# Mutating an antibody Fv against a *Sinomonas atrocyanea* protein

The target was a helicase-associated domain-containing protein from *Sinomonas atrocyanea*, possibly a single domain of it.

Target sequence: MNRDLHTRFGRDITGLPALRQQGEQEFAARANELSAFMRERDRAPEAAAAHDAAEARLGSWLDGQRAADRRGRLSPHRADALQGVLGRGWSSAR

Starting Fv: VH: EVQLLESGGGLVQPGGSLRLSCAASGFTFSENSMGWVRQAPGKGLEWVSSISDSGGSTYYADSVKGRFTISRDNSKNTLYLQMNSLRAEDTAVYYCAKYSPYLDSSALDYWGQGTLVTVSS VL: DIQMTQSPSSLSASVGDRVTITCRASQYVSDVLNWYQQKPGKAPKLLIYSASSLLSGVPSRFSGSGSGTDFTLTISSLQPEDFATYYCQQDWDEPDTFGQGTKVEIK

Co-folded model of the target and the binder:
Amino acid sequence: MNRDLHTRFGRDITGLPALRQQGEQEFAARANELSAFMRERDRAPEAAAAHDAAEARLGSWLDGQRAADRRGRLSPHRADALQGVLGRGWSSAR
Amino acid sequence: EVQLLESGGGLVQPGGSLRLSCAASGFTFSENSMGWVRQAPGKGLEWVSSISDSGGSTYYADSVKGRFTISRDNSKNTLYLQMNSLRAEDTAVYYCAKYSPYLDSSALDYWGQGTLVTVSS
Amino acid sequence: DIQMTQSPSSLSASVGDRVTITCRASQYVSDVLNWYQQKPGKAPKLLIYSASSLLSGVPSRFSGSGSGTDFTLTISSLQPEDFATYYCQQDWDEPDTFGQGTKVEIK
Repeated sequence: MNRDLHTRFGRDITGLPALRQQGEQEFAARANELSAFMRERDRAPEAAAAHDAAEARLGSWLDGQRAADRRGRLSPHRADALQGVLGRGWSSAR
Repeated sequence: EVQLLESGGGLVQPGGSLRLSCAASGFTFSENSMGWVRQAPGKGLEWVSSISDSGGSTYYADSVKGRFTISRDNSKNTLYLQMNSLRAEDTAVYYCAKYSPYLDSSALDYWGQGTLVTVSS
Repeated sequence: DIQMTQSPSSLSASVGDRVTITCRASQYVSDVLNWYQQKPGKAPKLLIYSASSLLSGVPSRFSGSGSGTDFTLTISSLQPEDFATYYCQQDWDEPDTFGQGTKVEIK
């Protein structure tokens, strides 16, 4: 009985609901970081930021969203969210 | 819980045709891009084709362009690959795979067991 | 096309060893790089997406690093179930391309 409870919790991590939760949490976290960056810097973060590892990571993440959009694999609601933060042309701006 | 079950593989002569099917369950099929990846015996993985969630956009490897057609029927939760003008180099296990709509990259998060296509005289 | 070159093509290791596999892209792919594990007769399984993000439920002994063109998959302490072939894959640009694979064998 006790083992079944722990097994159920451990097993649920690898299923589709766990993947959805992981992806939604990661996107929300990165979108919040992006919003904060935009408020502070008034520009998109760049993957090539040599002296700011946090900016470089966020810029790489944004490049990944652009690649997903270019490939037709970015969900409409994520595309809308990024347009809301970055403005029109966000996907083609490098 | 996510299941992808390929069918339609078999032995075919060069120049022949086969239609592969992939039955999907355990997720909202119409909200997920899908793809086909193949693996020749003893070789690595090769992307073959992808299709958007609506079916409005399709993509093909140069090696199959003009000969293979990817399609989907969202009312039947089924992905298809029509393979025409088959060649010996098309001999492979063909995997149906699902792109994640939730992860940052277009990673293939679930794969079927594969179906073997053998093109031989 | 973006070529993905893995090193080494194969390696032999013992349980408990630290294993490092590299993947090099012929062109910039940002962090749009995934790692898959495949056991004989089975379909591949996703381990790592976006270069360094560990899929939920994958053991923490797996890690990924890199951006741009040079990427690494590390297994910090090899377990018996980790003997498999590992593939990197870029999804930055069409066509999607995989590395040729790295077979990890028991020593």

The site was mostly helical. One part ran from T14 to E26 and included L16 and L19. Another ran from S60 to R78 and included D63, A67, R70, R71 and R73.

All structures and outcomes here were predicted in silico from a model's assessment of the interface, and none was measured. Binder residues are marked VH or VL, and unmarked residues belong to the target. Numbering is sequential along each chain. Each step mutated the parent sequence, meaning the best design up to that point.

## Step 1: VH Y to H at position 102

In CDR-H3, VH Y102 lay against R20 and hydrogen-bonded to R78 through its backbone. Predicted affinity decreased with histidine, and the mutation was dropped. The smaller ring touched R20 and G23, but the bond to R78 was gone, suggesting that tyrosine positioned the loop better.

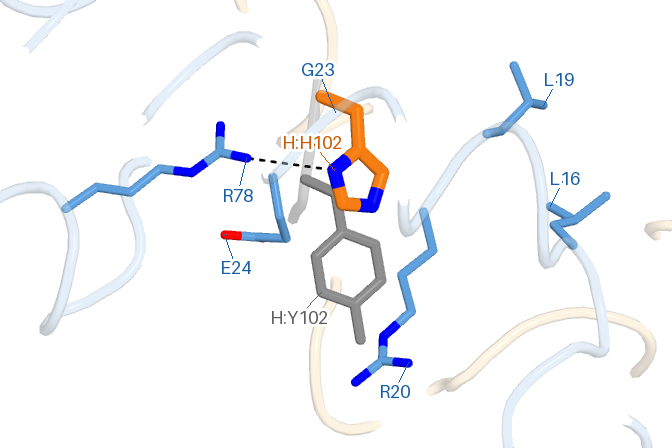
VH Y (gray) to H (orange) at position 102, with target residues including R20, G23 and R78 in blue. Only one of the repeated predictions is pictured each time, with dashes for its possible hydrogen bonds; the text follows the consensus of the predictions, so the two can differ.

## Step 2: VL L to N at position 55

VL L55, in CDR-L2, made a hydrophobic contact with L19. Asparagine scored about the same, so the parent sequence stood. The polar side chain found no lasting partner, and the pose shifted. New contacts, including a salt bridge from VH E31 to R20, may have offset losses at L16, L19 and R78.

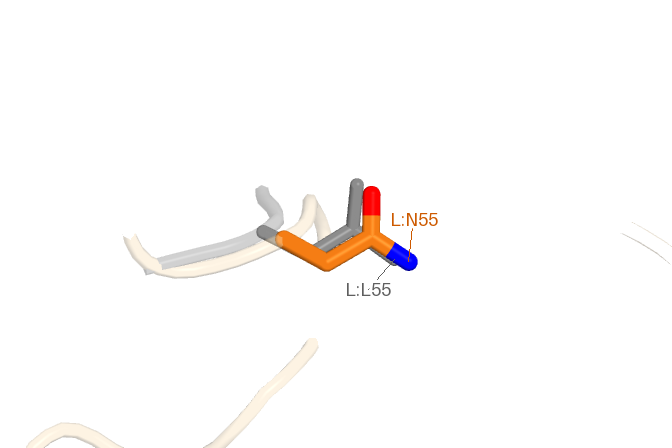
VL L to N at position 55, with the old binder overlaid on the new pose and no target residue near enough to draw.

## Step 3: VH S to T at position 52

VH S52, in CDR-H2, only grazed G72. Threonine was favored by the calculation and entered the parent sequence. Its own contacts with R71 and G72 were faint and did not explain the gain. The effect may have been indirect: VL Y28 settled against D63, VL V32 met G64 and VL E94 paired with R71, although VL S30 lost its bond to S60.

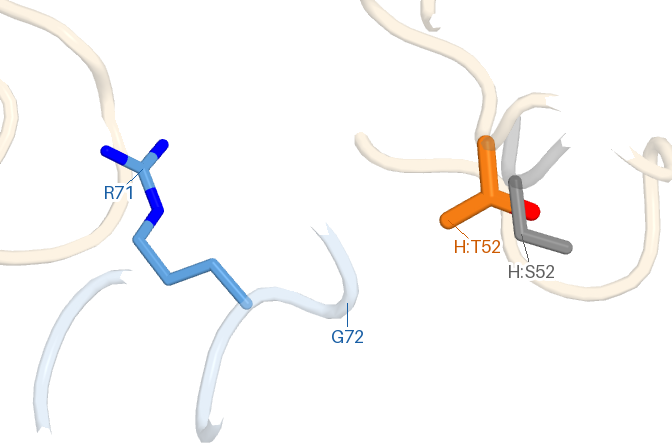
VH S to T at position 52, beside R71 and G72.

## Step 4: VL D to A at position 96

In CDR-L3, VL D96 formed salt bridges with R71 and R73. The alanine variant underperformed in silico and was set aside. Its methyl group merely brushed R71, probably leaving the arginines short of a polar partner.

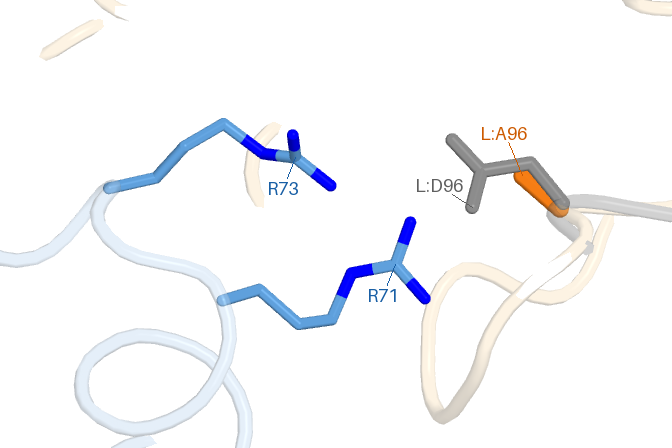
VL D to A at position 96, with R71 and R73.

## Step 5: VL W to F at position 92

VL W92, in CDR-L3, rested on D63 and A67, with a backbone hydrogen bond to R70. Predicted affinity was higher with phenylalanine, which was carried forward. Those contacts all survived. Elsewhere, VH T52 closed on G72 and VH Y59 bonded to the R71 backbone, while VL E94 lost its salt bridge. The smaller ring may have let the Fv seat better against the helix.

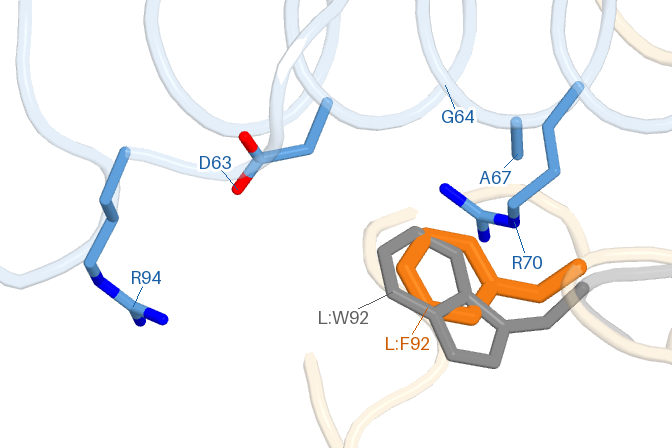
VL W to F at position 92, near D63, A67 and R70.

## Step 6: VL D to V at position 93

VL D93, in CDR-L3, held a salt bridge with R70. Valine was inferior by the score, and aspartate stayed. The new side chain only skimmed R71, and VL F92 lost its backbone bond to R70. A hydrophobic group apparently could not stand in for the charge pair.

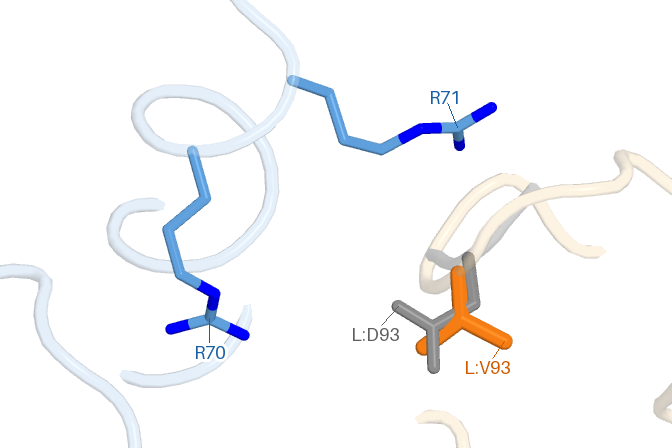
VL D to V at position 93, with R70 and R71.

## Step 7: VH T to V at position 52

VH T52 now sat against G72. With valine, predicted affinity was essentially unchanged, and threonine was retained. Valine made the same contact, suggesting that a beta-branched shape mattered more here than a hydroxyl.

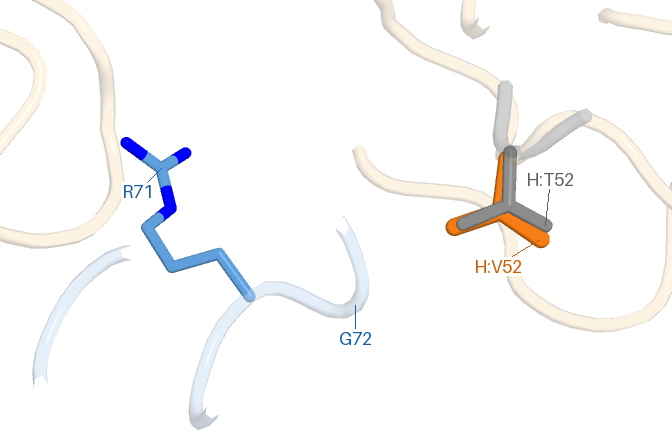
VH T to V at position 52, next to R71 and G72.

## Step 8: VL D to Y at position 96

In this parent sequence, VL D96 was paired with R71. Tyrosine was strongly disfavored by the calculation and was discarded. The model could not place the Fv reliably, so there were no contacts to interpret. The bulky ring may not have fitted beside the arginines.

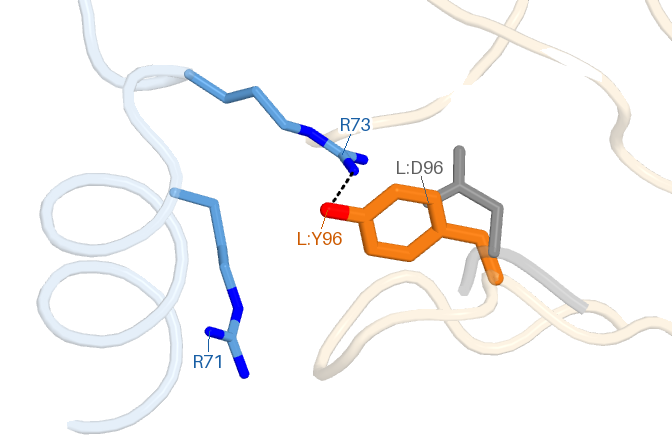
VL D to Y at position 96, with R71 and R73.

## Step 9: VL Y to I at position 28

VL Y28, in CDR-L1, leaned on A47 and D63 and hydrogen-bonded to D63. Isoleucine lowered predicted affinity and was not kept. It made no persistent contact, and VL V32 came away from G64. The shorter, nonpolar side chain probably could not reach the target or satisfy its carboxylate.

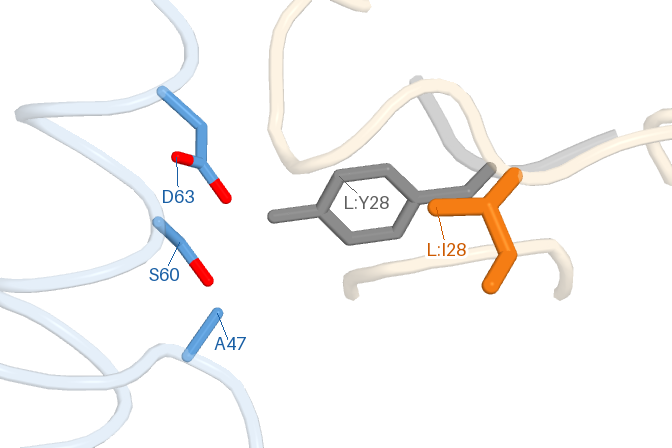
VL Y to I at position 28, with A47, S60 and D63.

## Step 10: VL D to S at position 96

Serine replaced VL D96, the salt-bridge partner of R71. The two performed about equally in silico, and aspartate remained. Serine had no stable target contact. VH S50 and VH Y99 lost their hydrogen bonds to R73, while VH S33 came against it. Taken with alanine and tyrosine, this suggested that small size and polarity mattered more than charge, though alanine had been tested on an earlier parent sequence.

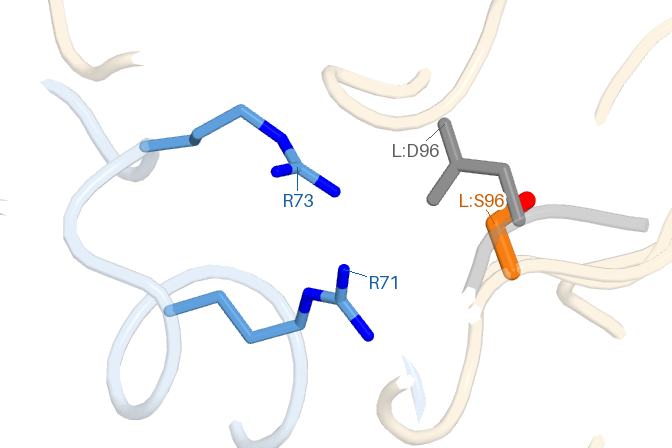
VL D to S at position 96, with R71 and R73.

## Step 11: VH Y to F at position 110

VH Y110, in CDR-H3, covered L19 and hydrogen-bonded to the T14 backbone. The calculation had no clear preference, leaving the parent sequence unchanged. Phenylalanine gave up the bond but stayed on L19, so the hydroxyl appeared dispensable.

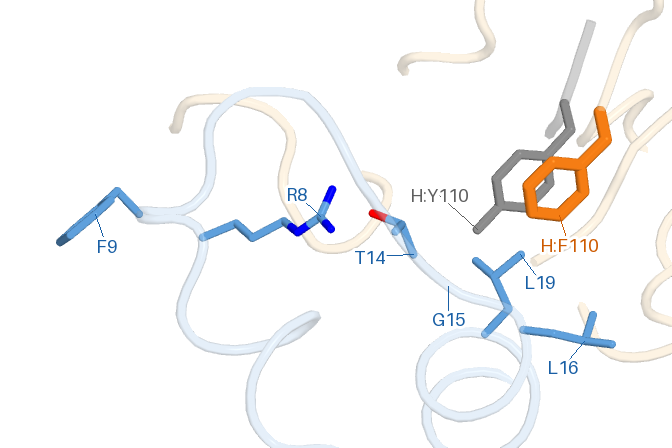
VH Y to F at position 110, near T14, L16 and L19.

## Step 12: VL D to G at position 93

Glycine removed the VL D93 side chain that paired with R70. Predicted affinity decreased, and the mutation was rejected. Only a faint contact with R71 remained at this position, and VL F92 again lost its bond to R70. A new salt bridge from VL E94 to R71 apparently did not compensate for the missing acid.

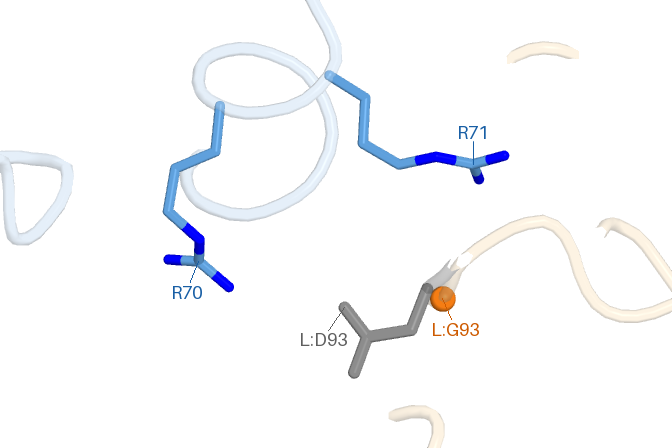
VL D to G at position 93, with R70 and R71.

## Step 13: VH S to G at position 106

VH S106, in CDR-H3, lay against R73. Glycine was comparable by the score and was not adopted. That contact faded, and VH S50, VH T52 and VH Y59 lost contacts along R71 to R73. Gains by VH L103 at L19 and VH D104 at Q65 may have restored the balance.

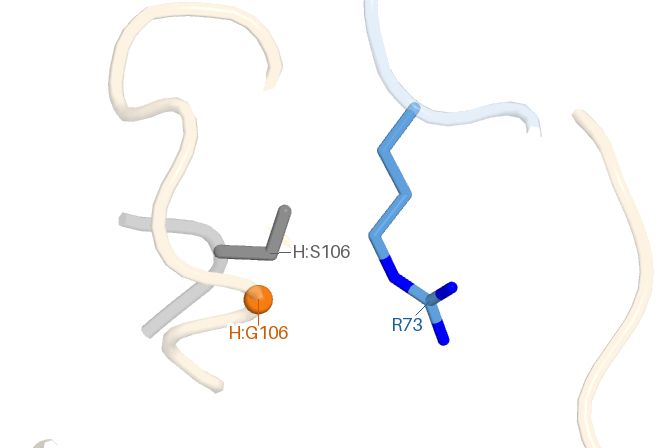
VH S to G at position 106, beside R73.

## Step 14: VL F to V at position 92

VL F92 spanned D63 and A67 and bonded to R70 through its backbone. Predicted affinity was far lower with valine, so phenylalanine stayed. Valine reached only A67, and contacts with T14, L19 and S60 were lost elsewhere. A broad aromatic face seemed necessary to steady the Fv on this helix.

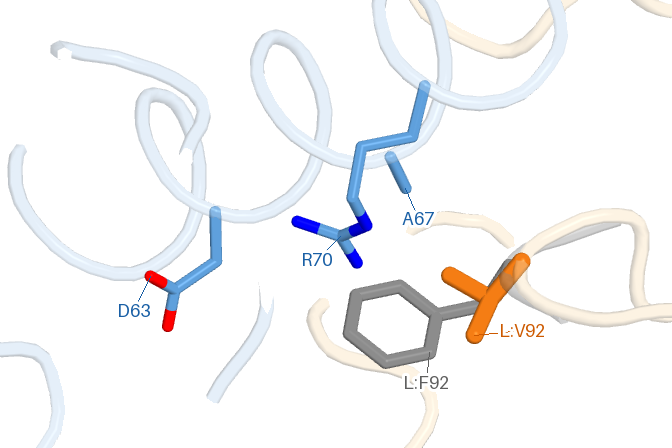
VL F to V at position 92, with D63, A67 and R70.

## Step 15: VL D to N at position 91

VL D91, in CDR-L3, formed salt bridges with R71 and R73 and a backbone hydrogen bond to R71. The asparagine variant outperformed it in silico and became the parent sequence. The neutral amide only brushed the arginines, so local contacts did not explain the gain. VH D104, however, bonded to Q65 and no longer sat near the like-charged E26. Removing a charge from the acidic CDR-L3 may have allowed a better overall fit.

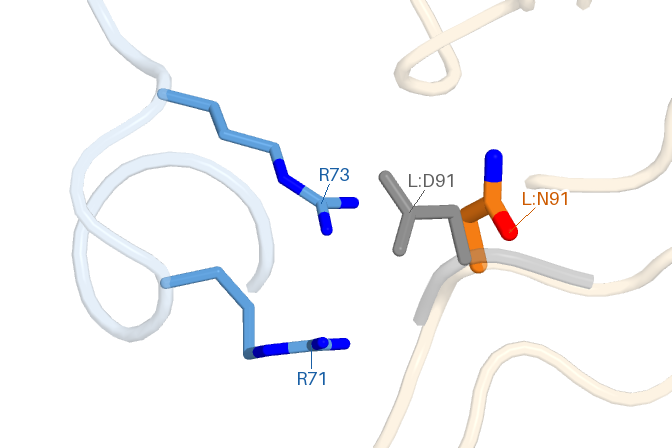
VL D to N at position 91, with R71 and R73.

## Step 16: VL Y to F at position 28

VL Y28 rested against D63 and hydrogen-bonded to it. The calculation disfavored phenylalanine, and tyrosine was kept. The ring made only glancing contact with A47 and D63, and VL V32 again left G64. Together with the isoleucine result, this pointed to the hydroxyl as the likely anchor.

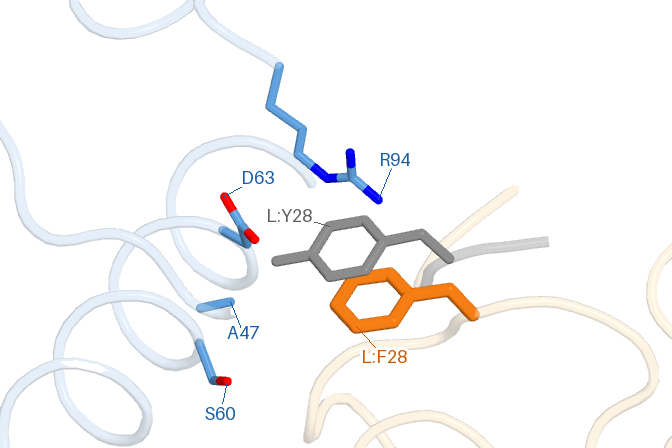
VL Y to F at position 28, near A47, S60 and D63.

## The final design

The best design carried VH S to T at position 52, VL W to F at position 92 and VL D to N at position 91. Its predicted affinity was far higher than that of the starting Fv, and its interface was modelled with confidence.

Final Fv: VH: EVQLLESGGGLVQPGGSLRLSCAASGFTFSENSMGWVRQAPGKGLEWVSSITDSGGSTYYADSVKGRFTISRDNSKNTLYLQMNSLRAEDTAVYYCAKYSPYLDSSALDYWGQGTLVTVSS VL: DIQMTQSPSSLSASVGDRVTITCRASQYVSDVLNWYQQKPGKAPKLLIYSASSLLSGVPSRFSGSGSGTDFTLTISSLQPEDFATYYCQQNFDEPDTFGQGTKVEIK

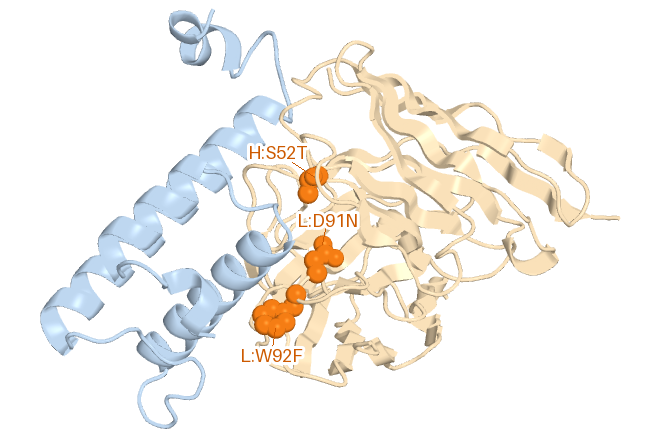
The final complex, with the target in pale blue, the Fv in pale orange and the mutated side chains as orange spheres.

## What this target wants from a binder

Along the helix bearing D63, A67 and R70, the predictions favored a hydrogen-bonding tyrosine at VL 28, an aromatic ring at VL 92 (phenylalanine over tryptophan) and aspartate at VL 93. Around R71 to R73, they favored neutral asparagine at VL 91, a small polar residue at VL 96 and a beta-branched residue at VH 52. An arginine-rich patch therefore did not call for an acid at every facing position.

Near L19 and R20, tyrosine was preferred to histidine at VH 102, while the leucine at VL 55 and the hydroxyl at VH 110 appeared replaceable. VH Y99, VH D104 and VL Y49 also carried the modelled interface but were never varied.

The calculations argued against aliphatic replacements at VL 28 or VL 92, loss of the VL 28 hydroxyl or the VL 93 acid, and alanine or, above all, a bulky ring at VL 96.